# Side-chain changes in a minibinder against a ribonuclease P protein

A phenylalanine projects from a helix of the ribonuclease P protein component of Synergistales, the target here. With a second phenylalanine and the neighbouring strands, it forms a largely hydrophobic surface bordered by arginines and lysines. None of the binders described has been made or assayed, and all structures and binding effects are predictions.

Target sequence: MDFGFSSAKRLKSGWQFDLVFRTGRRETGALVRLLFLTKAEGPALVGVTVGKKIAGAARRTRGRRVMRESFRRLLPWIKEGTWIVASLRENALGAKADEVYADMALSLKRRGLLKAEWPGVDWNVDCRDD

Starting binder, 92 residues: MTPMEEIREALDEFAASETKAEVFDRAGRLKTLIFDVAMEMPDAEEYIDDVTSIQFEVLDAAEEPDEAEFRRLLRELNEELEELYDEIKAAQ

The predicted pose of the binder on its target:
């Protein structure tokens, strides 16, 4: 149940996922498919998935971990009221967190979902000091 | 009606879908019901991952222009949802 640095940053309820599913728009990056909506209440929230058909349990767990690590660094820069569901593509099962971060960030930037203060995709900039 | 009985009913309704609009709408309700039960379970992460990935499969099916391929995807969705239901029910 506890999946890292903040459960408050996660989509928590079936109805939230359903709303993203029913009304969300798609942005497909090279490594990650995103489904998102805007104008929700509160902070940016995320859910992640790795399809059962594309990987066994160990690789699915790794994929979720990689996406969560990438989102941990990205979430502070995502505009409030943005709910995102992210699916790792099969070609991305071996990708590193910095590659996934860059792919998601580029997708979000194309959709105008990143705050103006976002420092850019440079993974070596330490944004994780909490 | 118990949450599991609601899920069973929603699953039967989904299985009876004939159109893409029905598949889309019924999958949404079914997913919400399953998600809410799964969140209270010890293995919540795995169940939520499965439900969420099915959401993307439903989107793919809804966009499929070929009727025969749509029907194949729907059969696969039904099988996946039945398996997920059985796993959740057994863990109750």
């Amino acid at each position: 149940m506890d999946f890292g640095f903040s459960s408050a940053k996660r989509l928590k309820s079936g109805w939230q996922f359903d709303l993203v599913f029913r009304t969300g728009r798609r942005e497909t990056g090279a490594l990650v498919r995103l489904l998102f909506l805007t104008k929700a209440e509160g902070p940016a929230l995320v859910g992640v998935t790795v399809g059962k058909k594309i990987a066994g349990a160990a690789r699915r767990t790794r994929g979720r971990r990689v996406m969560r690590e990438s989102f941990r660094r990205l979430l502070p820069w995502i505009k409030e009221g943005t709910w995102i569901v992210a699916s790792l593509r099969e070609n991305a099962l071996g990708a590193k967190a910095d590659e996934v971060y860059a792919d998601m960030a580029l997708s979000l930037k194309r959709r105008g979902l990143l705050k103006a203060e976002w420092p850019g995709v440079d993974w070596n900039v330490d944004c994780r000091d909490d | 009606m118990t949450p599991m009985e609601e899920i069973r009913e929603a699953l039967d309704e989904f299985a009876a879908s004939e159109t893409k609009a029905e598949v889309f709408d019924r999958a949404g309700r079914l997913k919400t019901l399953i998600f809410d039960v799964a969140m209270e379970m010890p293995d919540a992460e795995e169940y939520i991952d499965d439900v969420t990935s099915i959401q993307f499969e439903v989107l793919d099916a809804a966009e499929e222009p070929d009727e025969a391929e749509f029907r194949r995807l729907l059969r696969e969705l039904n099988e996946e949802l039945e398996e997920l239901y059985d796993e959740i029910k057994a863990a109750q």

The two target phenylalanines are F17 and F21. The binder lays helices 2 and 3 across them, while helix 4 reaches the target's K52 and K53. Each round makes one change to the template, meaning the best design so far.

## Round 1: E45->L

The change E45->L, in binder helix 3, is predicted to weaken binding and is dropped. Glutamate forms salt bridges with target R64 and R68, whereas leucine finds no lasting partner, and the bridge from binder E46 to target R64 also disappears. A hydrocarbon side chain probably offers little to this polar patch.

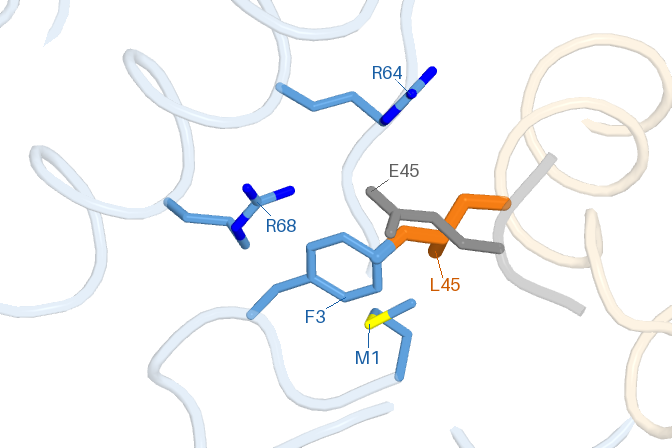
Binder change E45->L, with the old side chain in gray, the new one in orange and target M1, F3, R64 and R68 in blue. Dashes in these pictures mark polar contacts in a single prediction; the description keeps to bonds found in a majority of the models.

## Round 2: D49->T

Predicted binding is about the same with D49->T in helix 3, so the template stands. Aspartate pairs with target R60 and R64 and hydrogen-bonds to target T49 and the V50 backbone. Threonine retains only a backbone hydrogen bond to target T49 and packing against T49 and R64. The lost polar interactions may barely repay the cost of stripping water from a carboxylate.

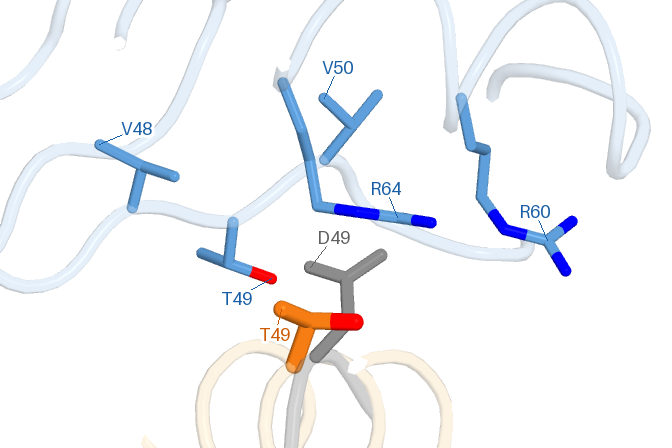
Binder change D49->T among target V48, T49, V50, R60 and R64.

## Round 3: E45->H

E45->H is predicted to weaken binding, and glutamate stays. Histidine only grazes target R68, giving up the salt bridges to R64 and R68. Nearby, binder D49 loses polar contacts with target T49, V50 and R60. A rigid, mostly neutral ring seems a poor fit among these arginines and may disturb its neighbours.

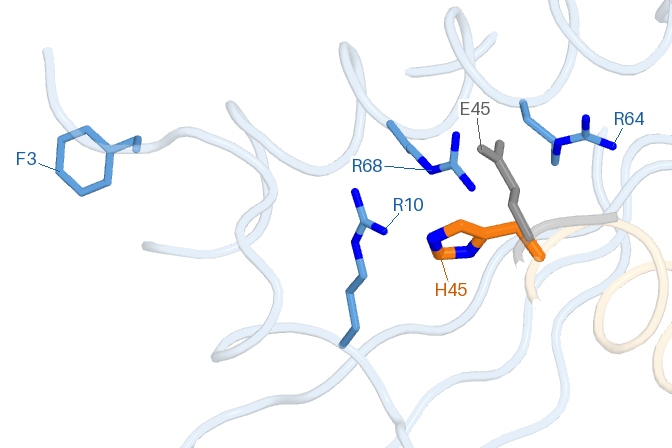
Binder change E45->H near target F3, R10, R64 and R68.

## Round 4: K31->L

In helix 2, K31->L is predicted to strengthen binding greatly, and it enters the template. Lysine rests against target F17, while leucine makes no persistent target contact in this model, so direct contacts do not explain the gain. Elsewhere, binder S53 gains a hydrogen bond to the backbone of target K52. Leucine may help by removing a positive charge from a hydrophobic seam on a basic target, or by steadying the binder's helices.

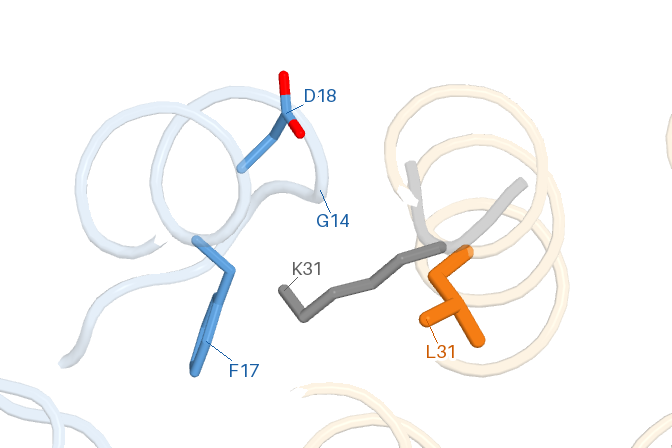
Binder change K31->L beside target G14, F17 and D18.

## Round 5: G28->H

G28->H, also in helix 2, is predicted to weaken binding and is not kept. Glycine scarcely reaches target D18 and R22; histidine presses against target F21 and R22. Meanwhile, binder S53 loses its hydrogen bonds to target T49 and K52. The added bulk may shift how the binder sits, trading a local contact for others farther away.

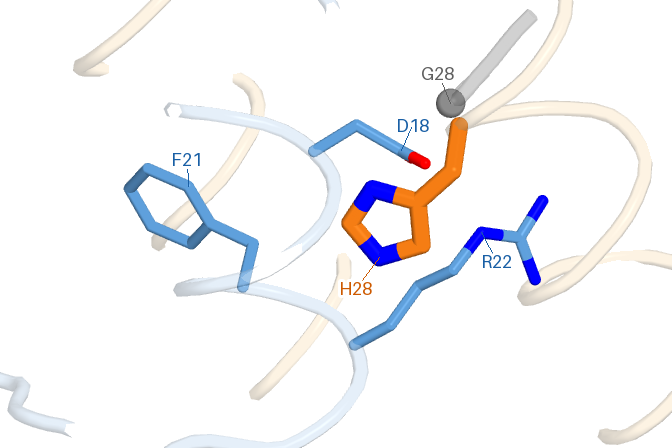
Binder change G28->H facing target D18, F21 and R22.

## Round 6: E57->Q

The helix 3 change E57->Q is predicted to weaken binding sharply, leaving the template as it is. Glutamate lies along target K53 and forms a salt bridge with it, but glutamine hardly meets the lysine. Binder S53 again loses its hydrogen bonds. Since the two side chains are similar in size, the negative charge is probably what matters.

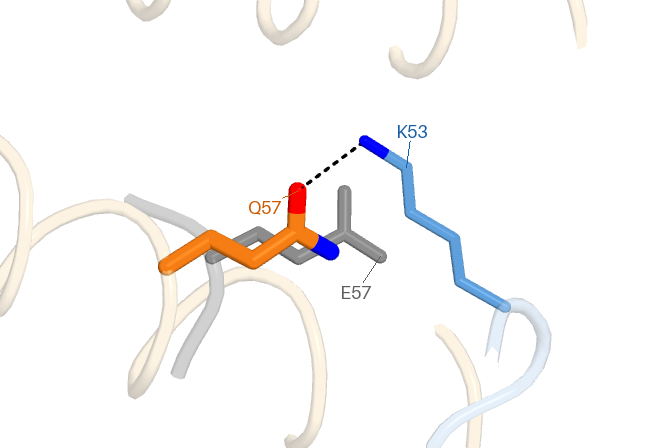
Binder change E57->Q next to target K53.

## Round 7: Q55->A

Q55->A, in helix 3, is predicted to weaken binding greatly and is discarded. Both residues touch target F21, so that contact alone does not explain the loss. Helix 2 contacts also rearrange, with binder F24 leaving target R22 and binder F35 leaving target K12 and S13. The longer glutamine may fill space that keeps both helices seated.

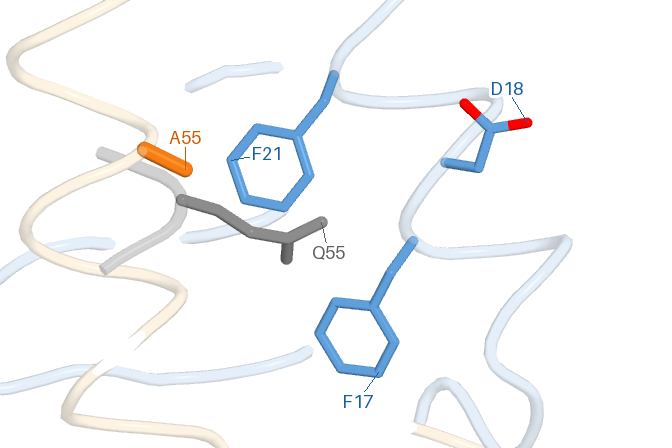
Binder change Q55->A with target F17, D18 and F21.

## Round 8: T52->Y

T52->Y, in helix 3, is predicted to strengthen binding and joins L31 in the template. Threonine contacts target F17 and T49; tyrosine keeps these and extends to target L11, G47 and V85. Its ring appears to fill a hollow between the target's helix and strands. In addition, binder L31 now meets target F17, and binder T32 hydrogen-bonds to target D18.

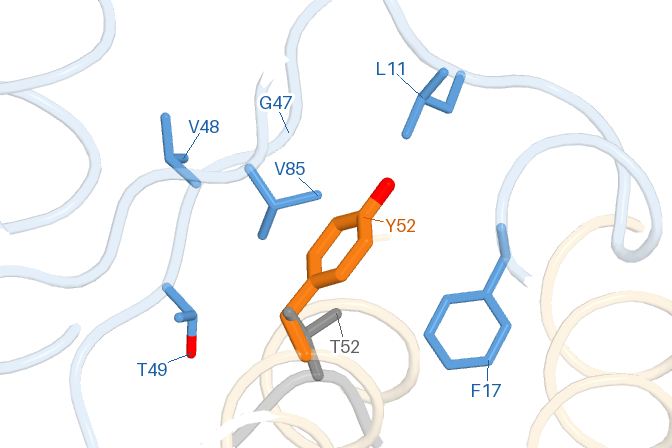
Binder change T52->Y among target L11, F17, G47, V48, T49 and V85.

## Round 9: T32->N

With T32->N in helix 2, binding is predicted to weaken, so threonine remains. Both residues sit against target G14 and D18, but asparagine hydrogen-bonds to the backbone of target W15 instead of to D18. The bond to D18 may be the more useful one, though this small difference does not settle the cause.

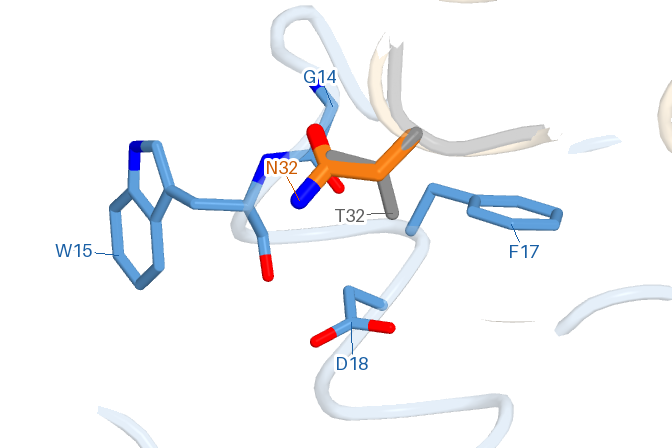
Binder change T32->N beside target G14, W15, F17 and D18.

## Round 10: E63->D

E63->D, in helix 3, leaves predicted binding essentially unchanged and is not adopted. Aspartate preserves the salt bridge that glutamate makes with target R26. The long, flexible arginine can presumably accommodate an acid of either length.

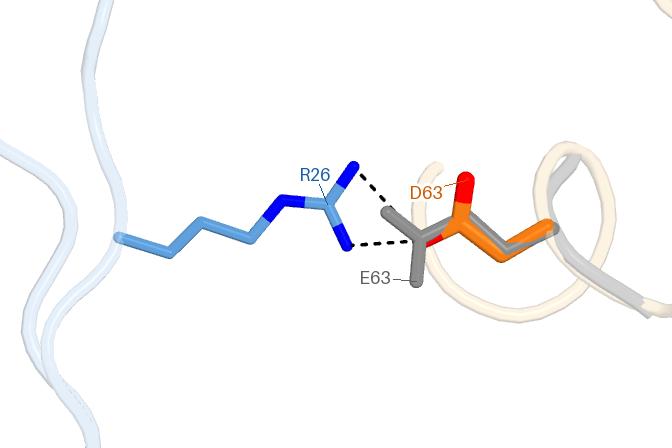
Binder change E63->D opposite target R26.

## Round 11: I88->L

No appreciable effect on binding is predicted for I88->L in helix 4, and the template keeps isoleucine. Neither residue has a stable contact with the target, which is consistent with a mild hydrophobic exchange away from the interface.

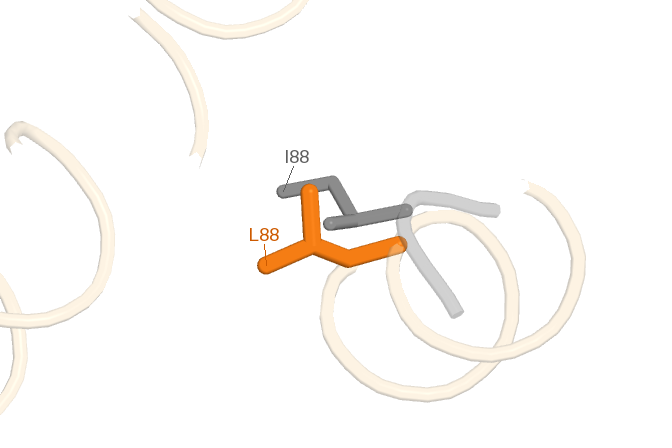
Binder change I88->L, with no target residue near enough to draw.

## Round 12: E45->Q

E45->Q is predicted to leave binding much as it is, and is not carried forward. The salt bridges to target R64 and R68 give way to packing and a hydrogen bond with target R10. Unlike leucine and histidine, glutamine finds a substitute polar partner, which suggests that this position can do without a charge.

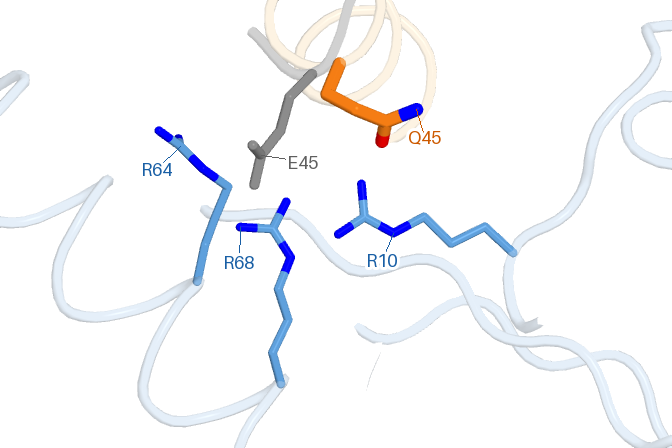
Binder change E45->Q near target R10, R64 and R68.

## Round 13: E45->D

Predicted binding holds level with E45->D, so glutamate is retained. The shorter acid exchanges the bridges to target R64 and R68 for one to target R10. Taken together, the variants at binder position 45 suggest that a firm polar contact with an arginine matters more than which arginine supplies it.

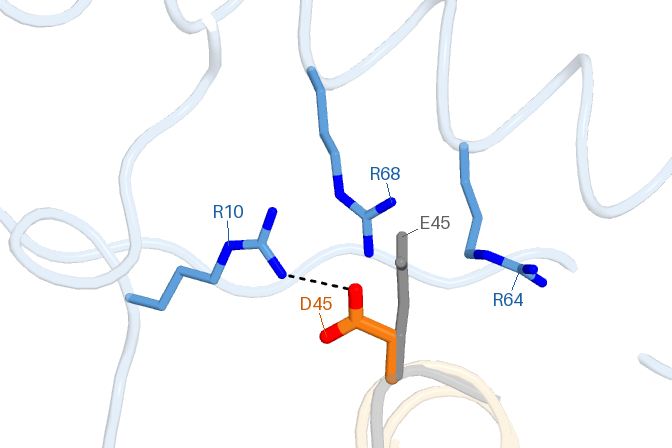
Binder change E45->D with target R10, R64 and R68.

## Round 14: F35->N

F35->N, in helix 2, is predicted to weaken binding severely and is rejected. The phenylalanine covers the target stretch from L11 to G14 as well as F17. Asparagine reaches only G14 and F17, adding a hydrogen bond to the G14 backbone. Binder L31 also parts from target F17, and binder T32 from target D18. New hydrogen bonds apparently cannot replace the broad surface of the ring.

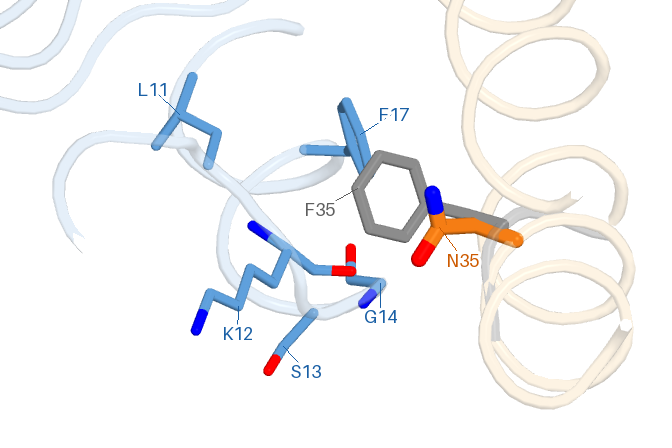
Binder change F35->N against target L11, K12, S13, G14 and F17.

## Round 15: L73->E

The helix 4 change L73->E makes little difference to predicted binding, and the template is unaltered. Neither side chain engages the target consistently, although target K53 is nearby. Extra negative charge seems to bring little without a direct partner.

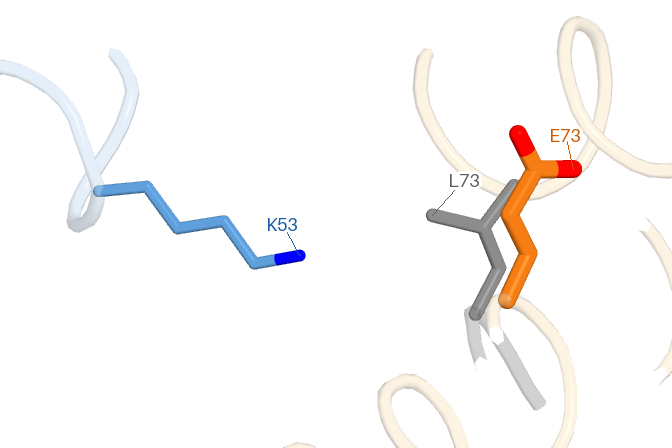
Binder change L73->E in the vicinity of target K53.

## Round 16: L59->F

L59->F, in helix 3, is predicted neither to strengthen nor to weaken binding appreciably, so leucine stays. Phenylalanine keeps the contacts with target F21 and L35 and adds target R26. However, binder F24 loses target R22, and binder T32 loses its hydrogen bond to target D18. These gains and losses may cancel.

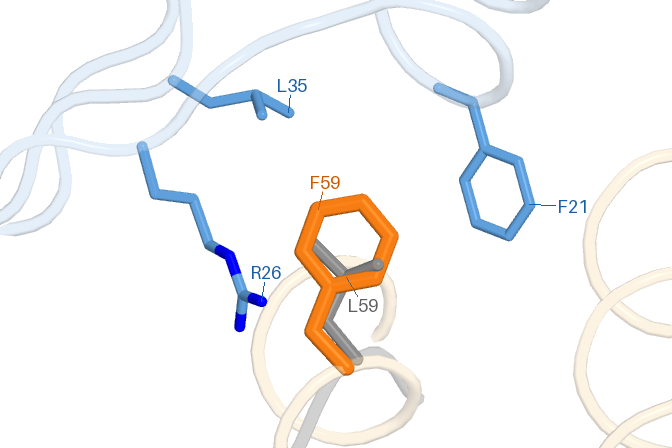
Binder change L59->F beside target F21, R26 and L35.

## Round 17: L31->S

L31->S is predicted to weaken binding substantially, and leucine is kept. Serine still touches target F17, but binder T32 separates from target D18, and binder Q55 from target L35. Serine is uncharged, so removing lysine's charge is unlikely to be the whole benefit of leucine. Hydrophobic bulk and a preference for helices are plausible contributors.

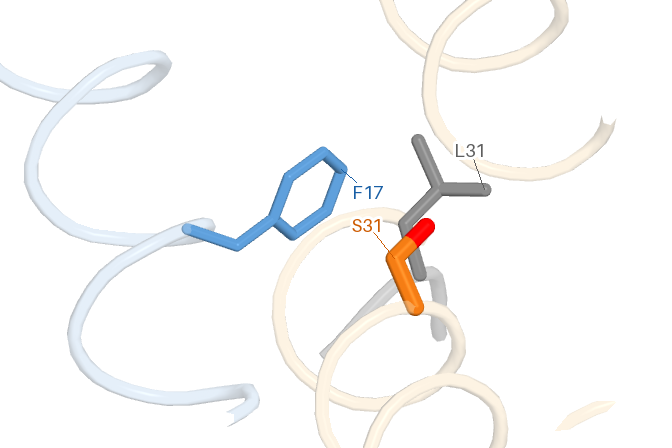
Binder change L31->S next to target F17.

## Round 18: Y52->A

With Y52->A, binding is predicted to weaken greatly, so tyrosine remains. Alanine contacts target F17 and T49 but cannot reach L11, G47 or V85. The contacts of binder L31 and T32 that arrived with tyrosine also vanish. Together with the threonine comparison, this supports the idea that the hollow needs a large side chain.

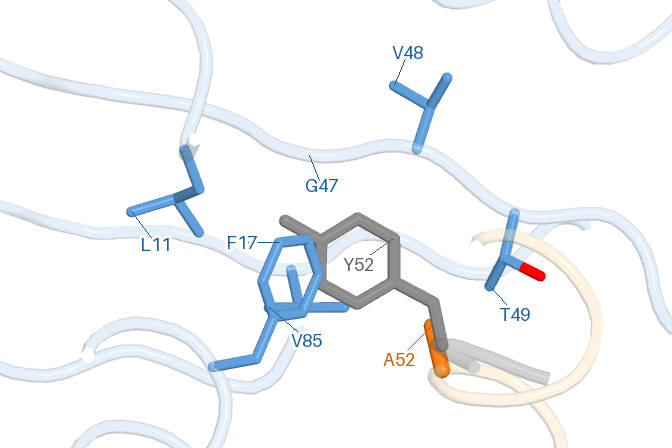
Binder change Y52->A among target L11, F17, G47, V48, T49 and V85.

## Round 19: D36->I

D36->I, in helix 2, has a roughly neutral effect on predicted binding and is not taken up. Aspartate hydrogen-bonds to the backbone of target G14, whereas isoleucine simply leans on that residue. The bond appears dispensable, at least when packing takes its place.

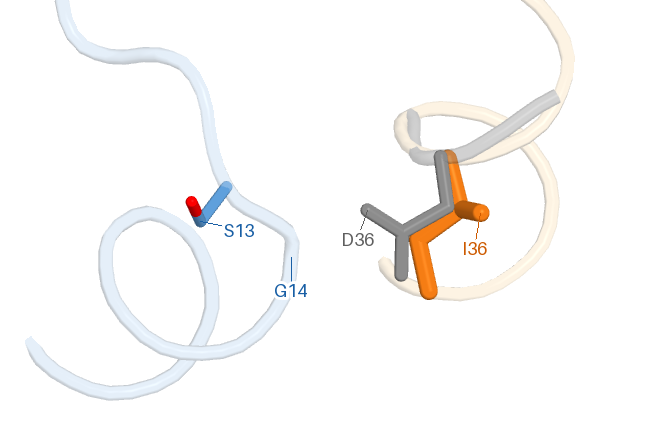
Binder change D36->I beside target S13 and G14.

## The final design: K31->L and T52->Y

The best design overall is the template from round 8, which carries K31->L and T52->Y. It is predicted to bind far more strongly than the starting binder, and its interface is modelled with confidence.

Final binder: MTPMEEIREALDEFAASETKAEVFDRAGRLLTLIFDVAMEMPDAEEYIDDVYSIQFEVLDAAEEPDEAEFRRLLRELNEELEELYDEIKAAQ

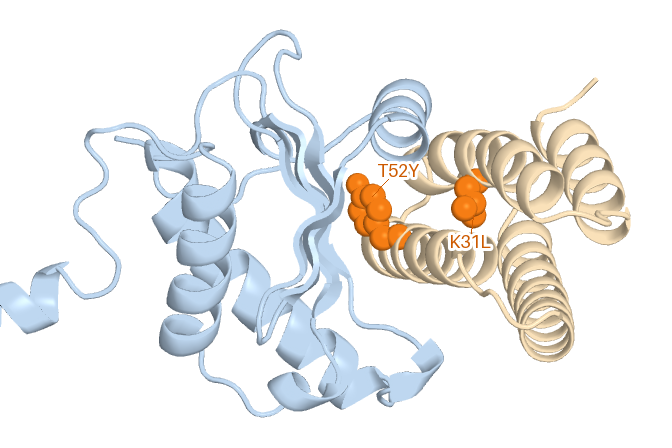
The final complex, with the target in pale blue, the binder in pale orange and the changed side chains, L31 and Y52, as orange spheres.

## What this target wants from a binder

The predictions favor a well-filled hydrophobic centre around target F17. On the binder, that means an aromatic ring at position 35 to cover the target's L11 to G14 stretch, tyrosine at 52 to reach the strands, and leucine at 31 rather than lysine or serine. Glutamine at 55, against target F21, is strongly preferred to alanine, while 59 accepts leucine or phenylalanine. Binder F24 and F56 also lie against the target, but neither is varied, so their contribution is untested.

Around this centre, the predictions favor specific polar pairings. Binder position 57 calls for a negative charge facing target K53. Position 45 accepts glutamate, aspartate or glutamine, each of which engages a target arginine, and 63 takes either acid opposite target R26. Threonine at 49 and isoleucine at 36 are tolerated, and the changes at 73 and 88, outside the contact surface, bring no predicted gain.

The models argue against small side chains at binder positions 31, 35, 52 and 55, neutralizing 57, and leucine or histidine at 45. They also disfavor histidine in place of glycine at 28 and asparagine in place of threonine at 32, even though each makes a new contact of its own.